Editing a minibinder against shikimate kinase

The target is shikimate kinase from Bacillota.

Target sequence: MLIALIGDSCTGKSSIAEQLRSSMAATVFSGKDYLRLAKDETTAAALFKEQLAAAVAGGAIVYVISEPEQLDLLPKGALRVLVTASLETIQRRFTERMHGTLPAPVADMLKRKHGRFEAGEYALRIDTDQMSAAEACSRILSISLQDKAE

Starting binder sequence: QEEDDEDDIWEFLWEILDFLEELVETNDEDNPEAFPEVVRFMRWFFKRREGDPAFRRRRYTIKRLRRRFDKIARRWRRRR

All structures and outcomes here are computed predictions, and none comes from an experiment.

Step 1 changes the binder's aspartate 4 to alanine and aspartate 5 to glutamate. In helix 1, Asp4 grazes the target's Ser14, Ser15 and Glu18, while Asp5 forms a salt bridge with its Arg97. Following these edits, the target is predicted to be bound about as well as by the starting design, which remains the incumbent. Ala4 rests against the target's Glu18 and Glu5 merely brushes Ser15 and Arg97, so the salt bridge may be dispensable.

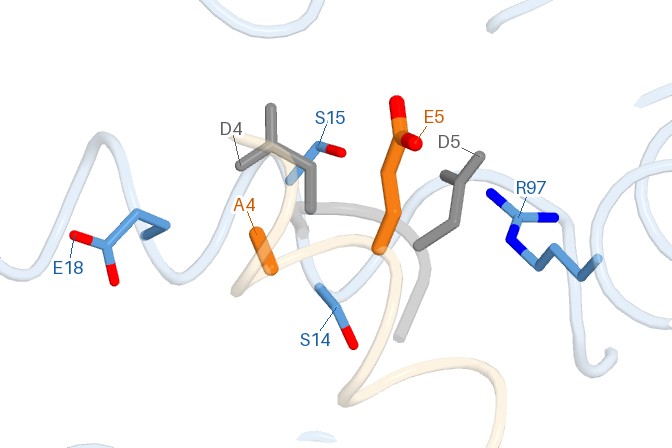
Aspartate 4 to alanine and aspartate 5 to glutamate, with old side chains gray, new ones orange, and the target's Ser14, Ser15, Glu18 and Arg97 blue. These views use one predicted model apiece and draw its polar contacts as dashes; the text counts only contacts that most of the models share.

Step 2 changes alanine 34 to glycine and arginine 58 to aspartate. Ala34, in helix 2, lies against the target's Pro105, and Arg58, in a loop, skims its Asp33. The variant's computed affinity sinks below the incumbent's, and no reliable pose emerges. Glycine may loosen the helix, or the new aspartate may repel the target's Asp33.

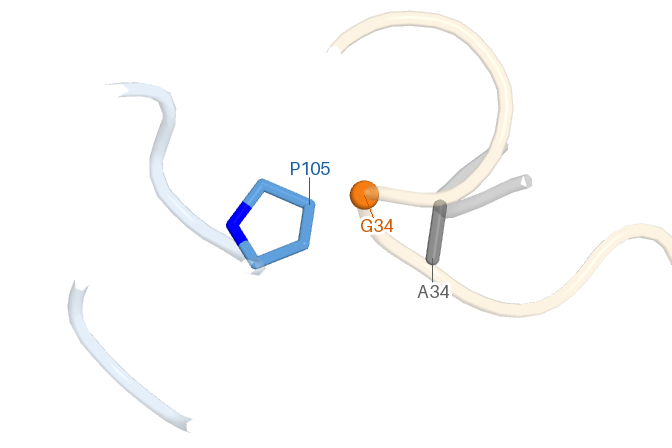
Alanine 34 to glycine, laid onto the earlier design's pose beside the target's Pro105.

Step 3 changes aspartate 5 to glutamate and isoleucine 9 to valine. Asp5 pairs with the target's Arg97, and Ile9 leans on its Met98. With these edits, the modelled association seems to hold, and the incumbent stays. Glu5 again gives up the salt bridge, while Val9 still reaches the target's Met98, so a smaller hydrophobic side chain appears sufficient.

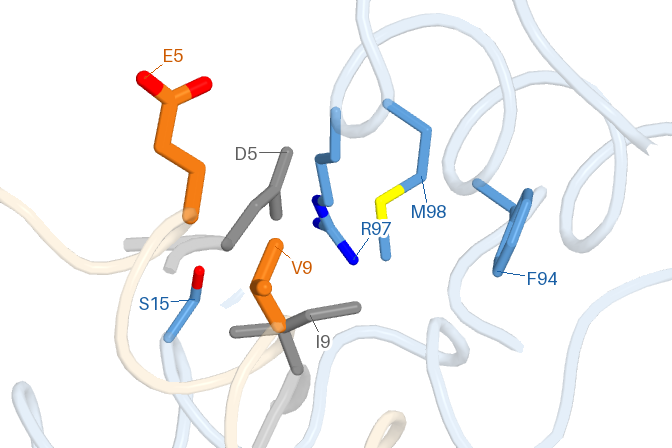
Isoleucine 9 to valine and aspartate 5 to glutamate, near the target's Ser15, Phe94, Arg97 and Met98.

Step 4 changes glutamate 22 to proline and glutamate 37 to asparagine. Glu22 makes a salt bridge with the target's Arg112, and Glu37 lies across its Pro103 and Pro105. Grafting these edits onto the incumbent loosens its predicted grip, and the binder cannot be placed with confidence. Proline lacks the backbone NH that a helix needs and may distort helix 1, though the shorter Asn37 could also contribute.

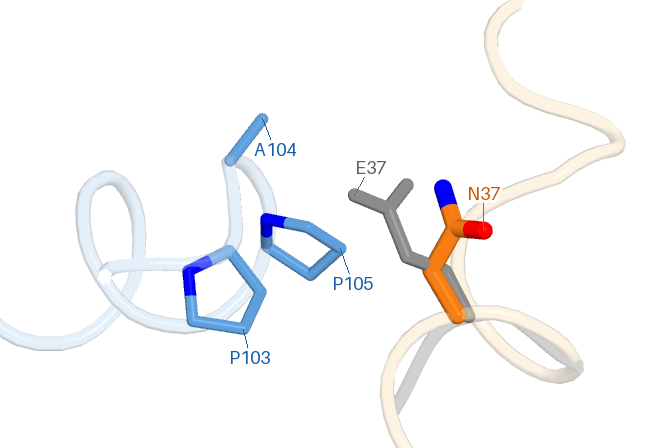
Glutamate 37 to asparagine, beside the target's Pro103, Ala104 and Pro105.

Step 5 changes aspartate 4 to alanine and tryptophan 14 to aspartate. Asp4 lies at the edge of the target's Ser14, Ser15 and Glu18, and Trp14 rests on its Lys32. Predicted binding goes up, and this variant becomes the incumbent. The backbone of Ala4 hydrogen-bonds to the target's Ser14, and Asp14 stays against Lys32, though near the like-charged Glu67. The binder's Asp8 and Glu11 gain hydrogen bonds to the target's backbone, while its Glu15 loses a hydrogen bond and its Arg64 a salt bridge. An acid may suit the lysine, but the two edits' shares are not resolved.

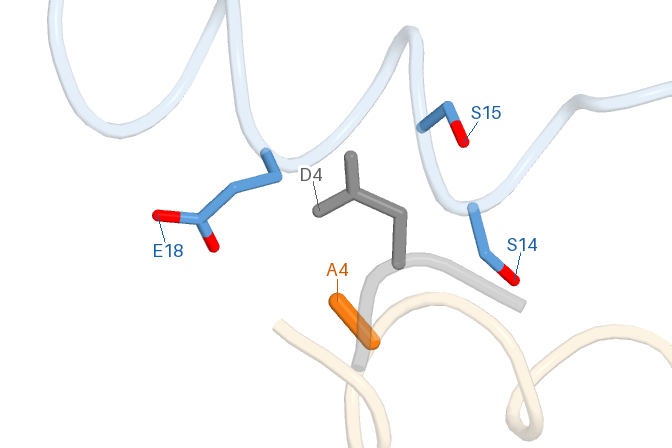
Aspartate 4 to alanine, beside the target's Ser14, Ser15 and Glu18.

Step 6 changes glutamate 11 to arginine and arginine 64 to lysine. Glu11 sits against the target's Gly31 and Ser66, hydrogen-bonding to the latter's backbone, and Arg64, in helix 4, lies on its Lys32 and Leu35. Following these edits, the target is predicted to be bound far worse than by the incumbent. The pose shifts, Arg11 bonds to the target's Ser14 and Ser30, and Lys64 finds no lasting partner. A long, positive side chain may fit poorly so near the target's Lys13.

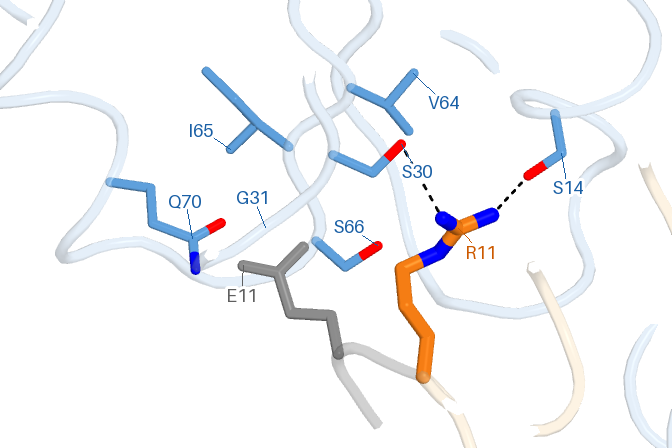
Glutamate 11 to arginine, among the target's Ser14, Ser30, Gly31 and Ser66.

Step 7 changes glutamate 15 to leucine and phenylalanine 45 to glutamate. Glu15 forms salt bridges with the target's Lys113 and Arg116 but crowds its acidic Glu67, while Phe45 rests on its Met98. The variant's computed affinity rises above the incumbent's, and both edits are carried forward. In a shifted pose, Leu15 lies against the target's Met109 and Lys113, and Glu45 keeps the Met98 contact while hydrogen-bonding to His99. The binder's Glu11 now pairs with the target's Lys13, although its Asp8 gives up hydrogen bonds. Trading repulsion for nonpolar packing plausibly helps, as may the bond to histidine.

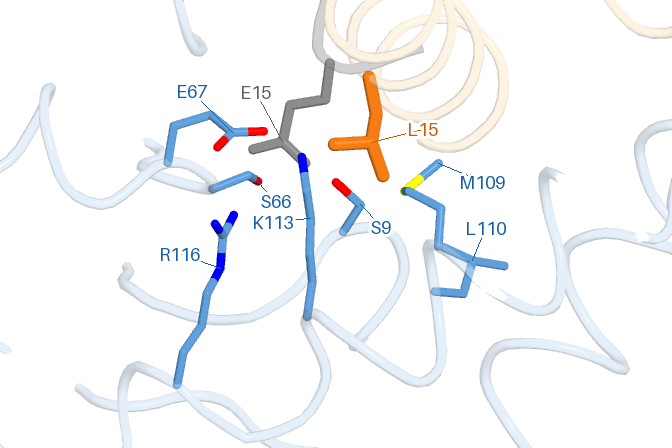
Glutamate 15 to leucine, among the target's Glu67, Met109, Lys113 and Arg116.

Step 8 changes glutamate 22 to proline and tyrosine 60 to histidine. Glu22 now only grazes the target's Arg112, and Tyr60 lies against its Arg36. With these edits, the modelled association seems to deteriorate sharply. His60 keeps the arginine contact, but Pro22 has no stable partner, and the binder's Phe12 and Leu13 leave the target's Met98. As in step 4, proline may be disturbing helix 1.

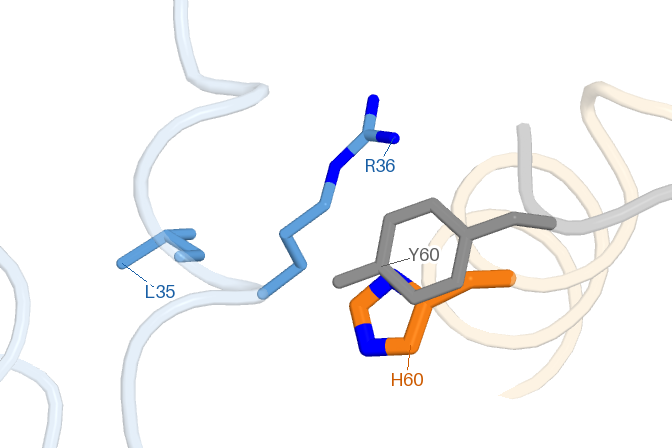
Tyrosine 60 to histidine, beside the target's Leu35 and Arg36.

Step 9 changes glutamate 37 to tyrosine and arginine 68 to tyrosine. Glu37 touches the target's Pro105, and Arg68 sits near its like-charged Lys32. Grafting these edits onto the incumbent greatly loosens its predicted grip. No dependable pose is found, so there are no contacts to explain the loss.

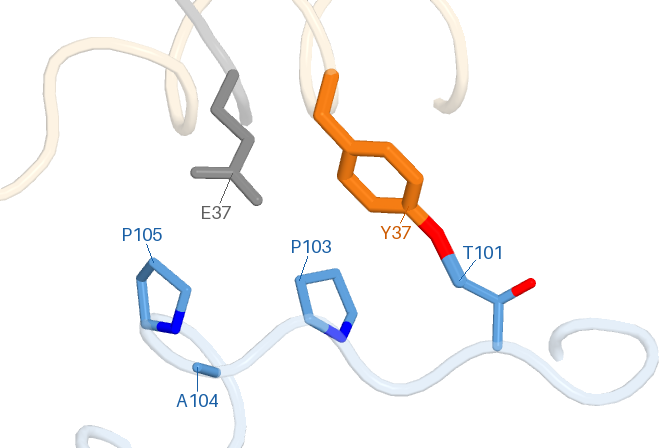
Glutamate 37 to tyrosine, near the target's Thr101, Pro103, Ala104 and Pro105.

Step 10 changes alanine 4 to methionine and glutamate 11 to proline. Ala4 rests on the target's Ser15, and Glu11 makes the salt bridge with its Lys13. Predicted binding goes down steeply. Met4 only brushes the target's Arg97, and Pro11 hardly reaches Ser9, Ser66 and Glu67. As in step 6, the acid at binder position 11 is gone, which suggests that its charge matters, although proline may also bend the helix.

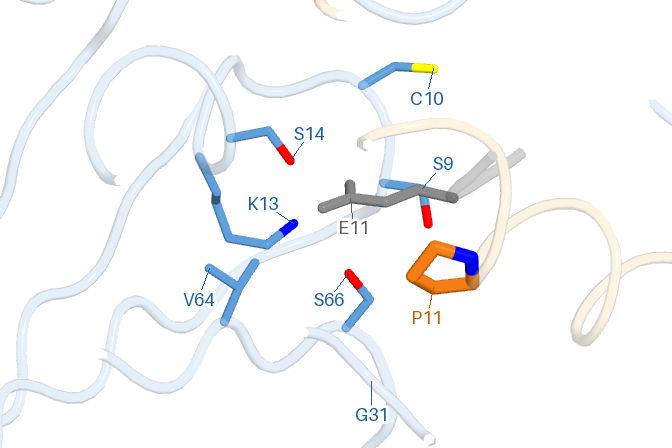
Glutamate 11 to proline, among the target's Ser9, Lys13, Ser14 and Ser66.

Step 11 changes glutamate 37 to aspartate and phenylalanine 41 to tyrosine. Glu37 lies on the target's Pro105, and Phe41 nestles among its Phe94, Met98, Thr101 and Pro103. Following these edits, the target is expected to be bound far worse than by the incumbent, and the pose is uncertain. Both edits look conservative, yet a hydroxyl may be costly in this largely nonpolar site, and aspartate is shorter than glutamate and a poorer helix former.

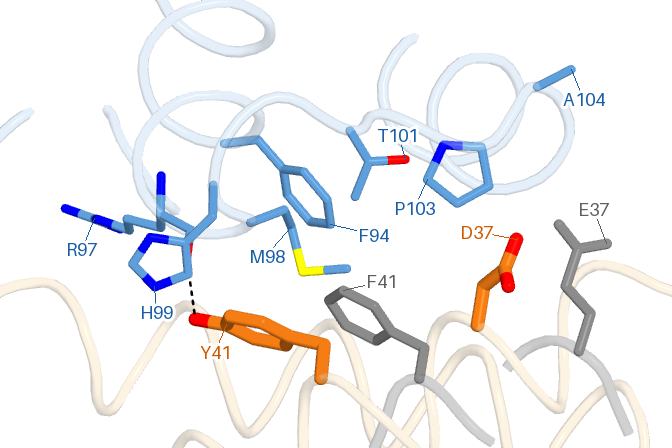
Phenylalanine 41 to tyrosine and glutamate 37 to aspartate, near the target's Phe94, Met98, Thr101 and Pro103.

Step 12 changes aspartate 14 to proline and glutamate 45 to aspartate. Asp14 has no lasting target contact in the incumbent, while Glu45 touches the target's Met98 and hydrogen-bonds to its His99. The variant's computed affinity sinks far below the incumbent's. Asp45 keeps the methionine contact but loses the hydrogen bond, presumably for lack of reach. Pro14 has no stable partner either, yet the binder's nearby Asp8, Ile9 and Phe12 lose packing, which hints at a disturbed helix.

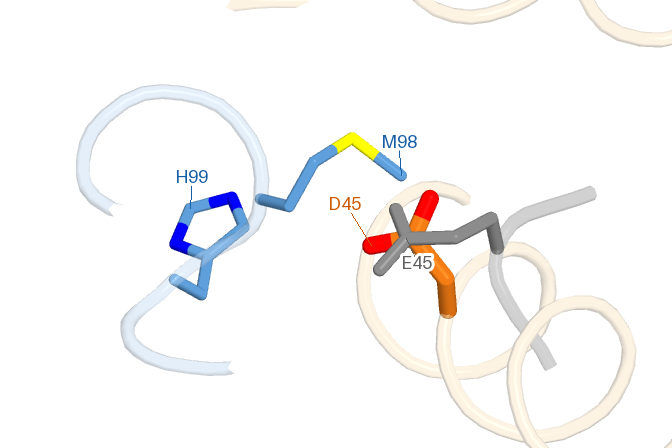
Glutamate 45 to aspartate, beside the target's Met98 and His99.

Step 13 changes phenylalanine 41 to histidine and arginine 48 to glutamine. Phe41 occupies the site by the target's Phe94 and Met98, and Arg48 lies against its His99 and hydrogen-bonds to it. With these edits, the modelled association seems to deteriorate greatly. His41 retains the target's Thr101 and Pro103 but loses Phe94 and Met98, and Gln48 makes no persistent contact. A smaller, polar ring is probably a poor match for the hydrophobic side of this site.

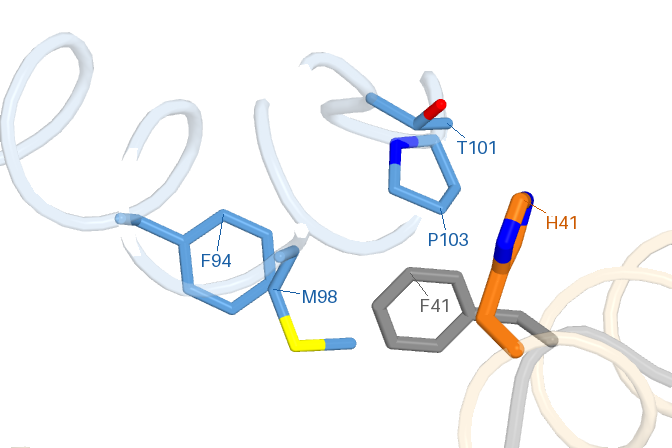
Phenylalanine 41 to histidine, among the target's Phe94, Met98, Thr101 and Pro103.

Step 14 changes phenylalanine 12 to isoleucine and arginine 49 to serine. Phe12 contacts the target's Ser9, Cys10, Ile90, Phe94 and Met98, and Arg49 hydrogen-bonds to the backbone of its Arg97. Grafting these edits onto the incumbent leaves its predicted grip about the same, and they are not kept. Ile12 settles against the target's Cys10, Phe94, Arg97 and Met98, while Ser49 falls out of contact. Binder position 12 apparently accepts a hydrophobic side chain without a ring.

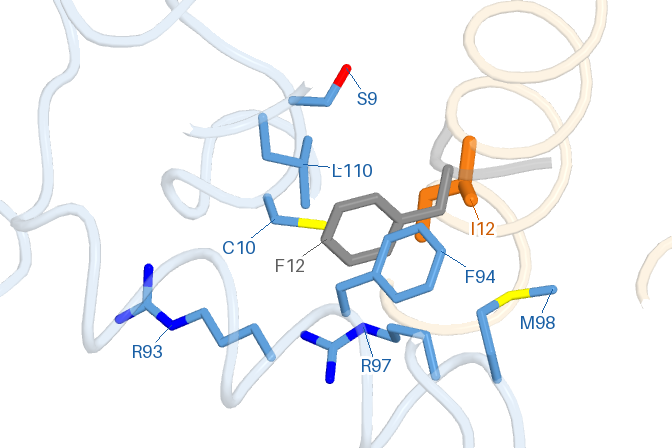
Phenylalanine 12 to isoleucine, among the target's Cys10, Phe94, Arg97 and Met98.

Step 15 changes isoleucine 9 to lysine and phenylalanine 19 to leucine. Ile9 now leans on the target's Arg97, and Phe19 covers its Pro105 and Met109. Predicted binding goes down. Leu19 keeps both partners and adds the target's Val106, but Lys9 only skims Arg97 and Met98, and the binder's Glu11 loses its salt bridge. A positive charge beside the arginine is the likelier cause, though it is not tested alone.

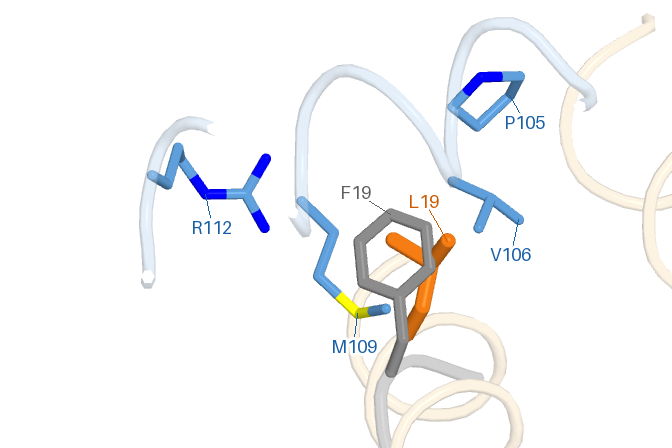
Phenylalanine 19 to leucine, beside the target's Pro105, Val106, Met109 and Arg112.

Step 16 changes aspartate 7 to glutamate and phenylalanine 12 to isoleucine. Asp7 grazes the target's Ser14, and Phe12 lies among its Ser9, Cys10, Ile90, Phe94 and Met98. Following these edits, the target is predicted to be bound better than by the incumbent, which this variant replaces. Ile12 packs as in step 14, the binder's Ile9 regains the target's Met98, and Glu7 approaches the like-charged Asp33. These contacts do not clearly explain the gain; glutamate's greater helix propensity may contribute.

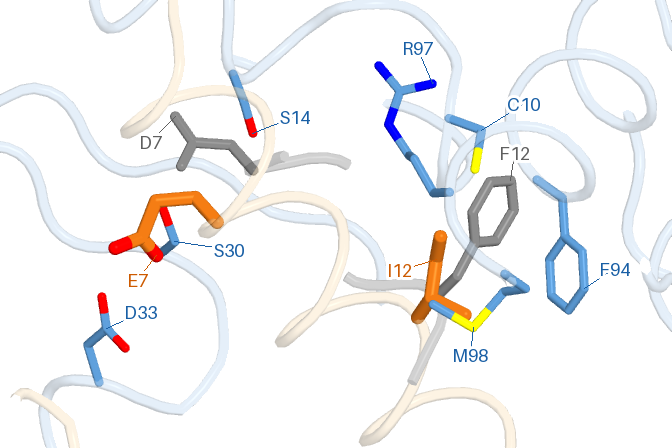
Phenylalanine 12 to isoleucine and aspartate 7 to glutamate, near the target's Cys10, Ser14, Asp33, Phe94 and Met98.

Step 17 changes arginine 49 to alanine and arginine 68 to glutamate. Arg49 bonds to the backbone of the target's Arg97, and Arg68 remains near its Lys32. The variant's computed affinity stays roughly level with the incumbent's, and neither edit is retained. Ala49 loses contact, and Glu68 barely reaches the lysine. Together with step 14, this suggests that the hydrogen bond from Arg49 is expendable.

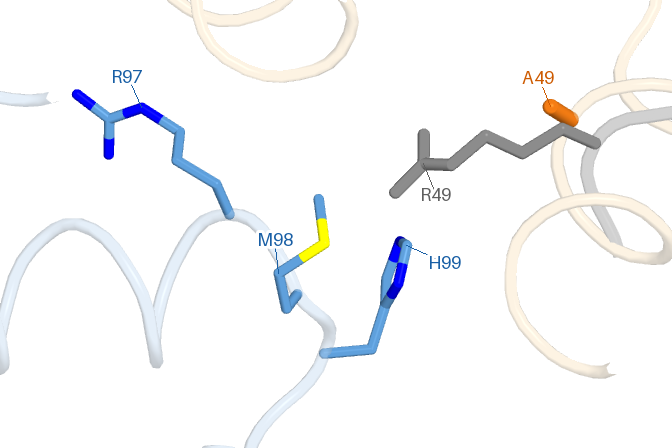
Arginine 49 to alanine, beside the target's Arg97, Met98 and His99.

Step 18 changes glutamate 3 to asparagine and phenylalanine 41 to serine. Glu3 sits near the target's like-charged Glu18, and Phe41 contacts its Phe94, Met98, Thr101 and Pro103. With these edits, the modelled association seems to deteriorate. Asn3 has no stable partner, and Ser41 only brushes the target's Thr101 and Pro103. Lost hydrophobic packing probably outweighs any relief of repulsion.

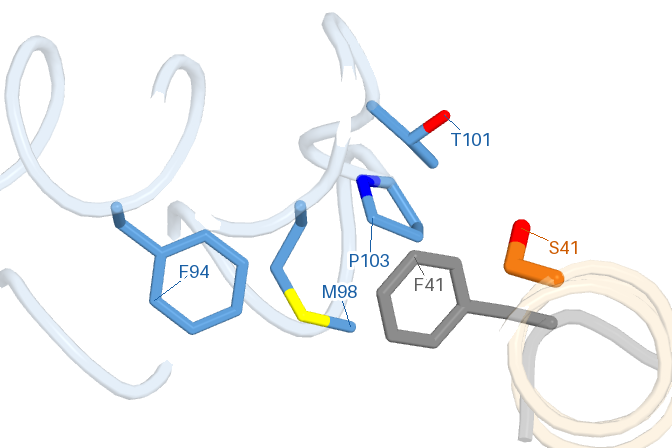
Phenylalanine 41 to serine, among the target's Phe94, Met98, Thr101 and Pro103.

Step 19 changes aspartate 5 to glutamate, tyrosine 60 to phenylalanine and threonine 61 to lysine. Asp5 pairs with the target's Arg97, Tyr60 rests on its Arg36 and hydrogen-bonds to the backbone of its Leu35, and Thr61 has no lasting contact. Grafting these edits onto the incumbent improves its predicted grip, and all three are kept. Phe60 lies against the target's Leu35 and Arg36, and Lys61 forms a salt bridge with Asp33, despite the nearby Arg36. Glu5 again only grazes Arg97, as in the level outcomes of steps 1 and 3, so the helix 4 edits are the likelier source of the gain.

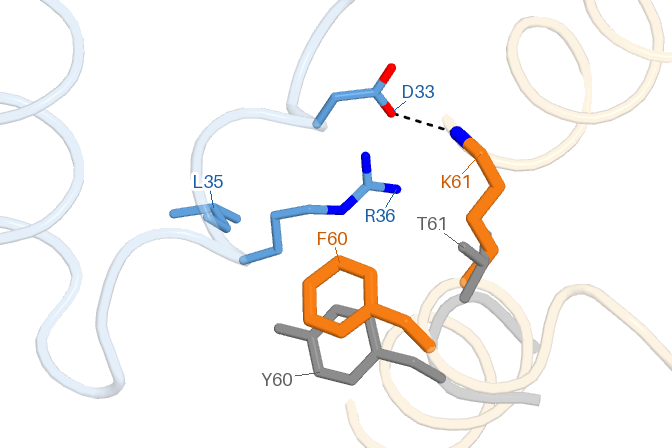
Tyrosine 60 to phenylalanine and threonine 61 to lysine, beside the target's Asp33, Leu35 and Arg36.

This variant is the best overall, combining the edits of steps 5, 7, 16 and 19. It is predicted to bind far better than the starting design, with a confidently modelled interface.

Final binder sequence: QEEAEEEDIWEILDLILDFLEELVETNDEDNPEAFPEVVRFMRWEFKRREGDPAFRRRRFKIKRLRRRFDKIARRWRRRR

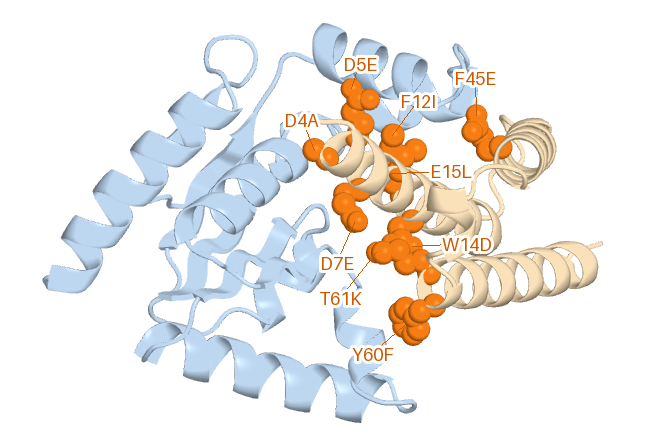
The whole final complex, with the target pale blue, the binder pale orange, and side chains that differ from the start as orange spheres.

Because the edits come in groups, the preferences at single positions are inferences. The predictions favor a hydrophobic core on helices 1 and 2. The binder's Phe41 and a nonpolar residue at position 12 meet the target's Phe94 and Met98, Leu15 and Phe19 cover its Met109, and Phe19, Ala34, Glu37 and Val38 surround its Pro105.

Around this core, the predictions favor polar side chains with the appropriate charge and reach: Asp8 toward the target's Ser14 and Arg97, Glu11 toward its Lys13, and Glu45 and Arg48 toward its His99. On helix 4, they favor Phe60 against the target's Leu35 and Arg36, and Lys61 opposite its Asp33. Binder positions 5 and 49 appear tolerant.

The predictions disfavor proline within helix 1, lysine at binder position 9, and the tested replacements of the binder's Glu11, Glu37 and Phe41, even those that look conservative.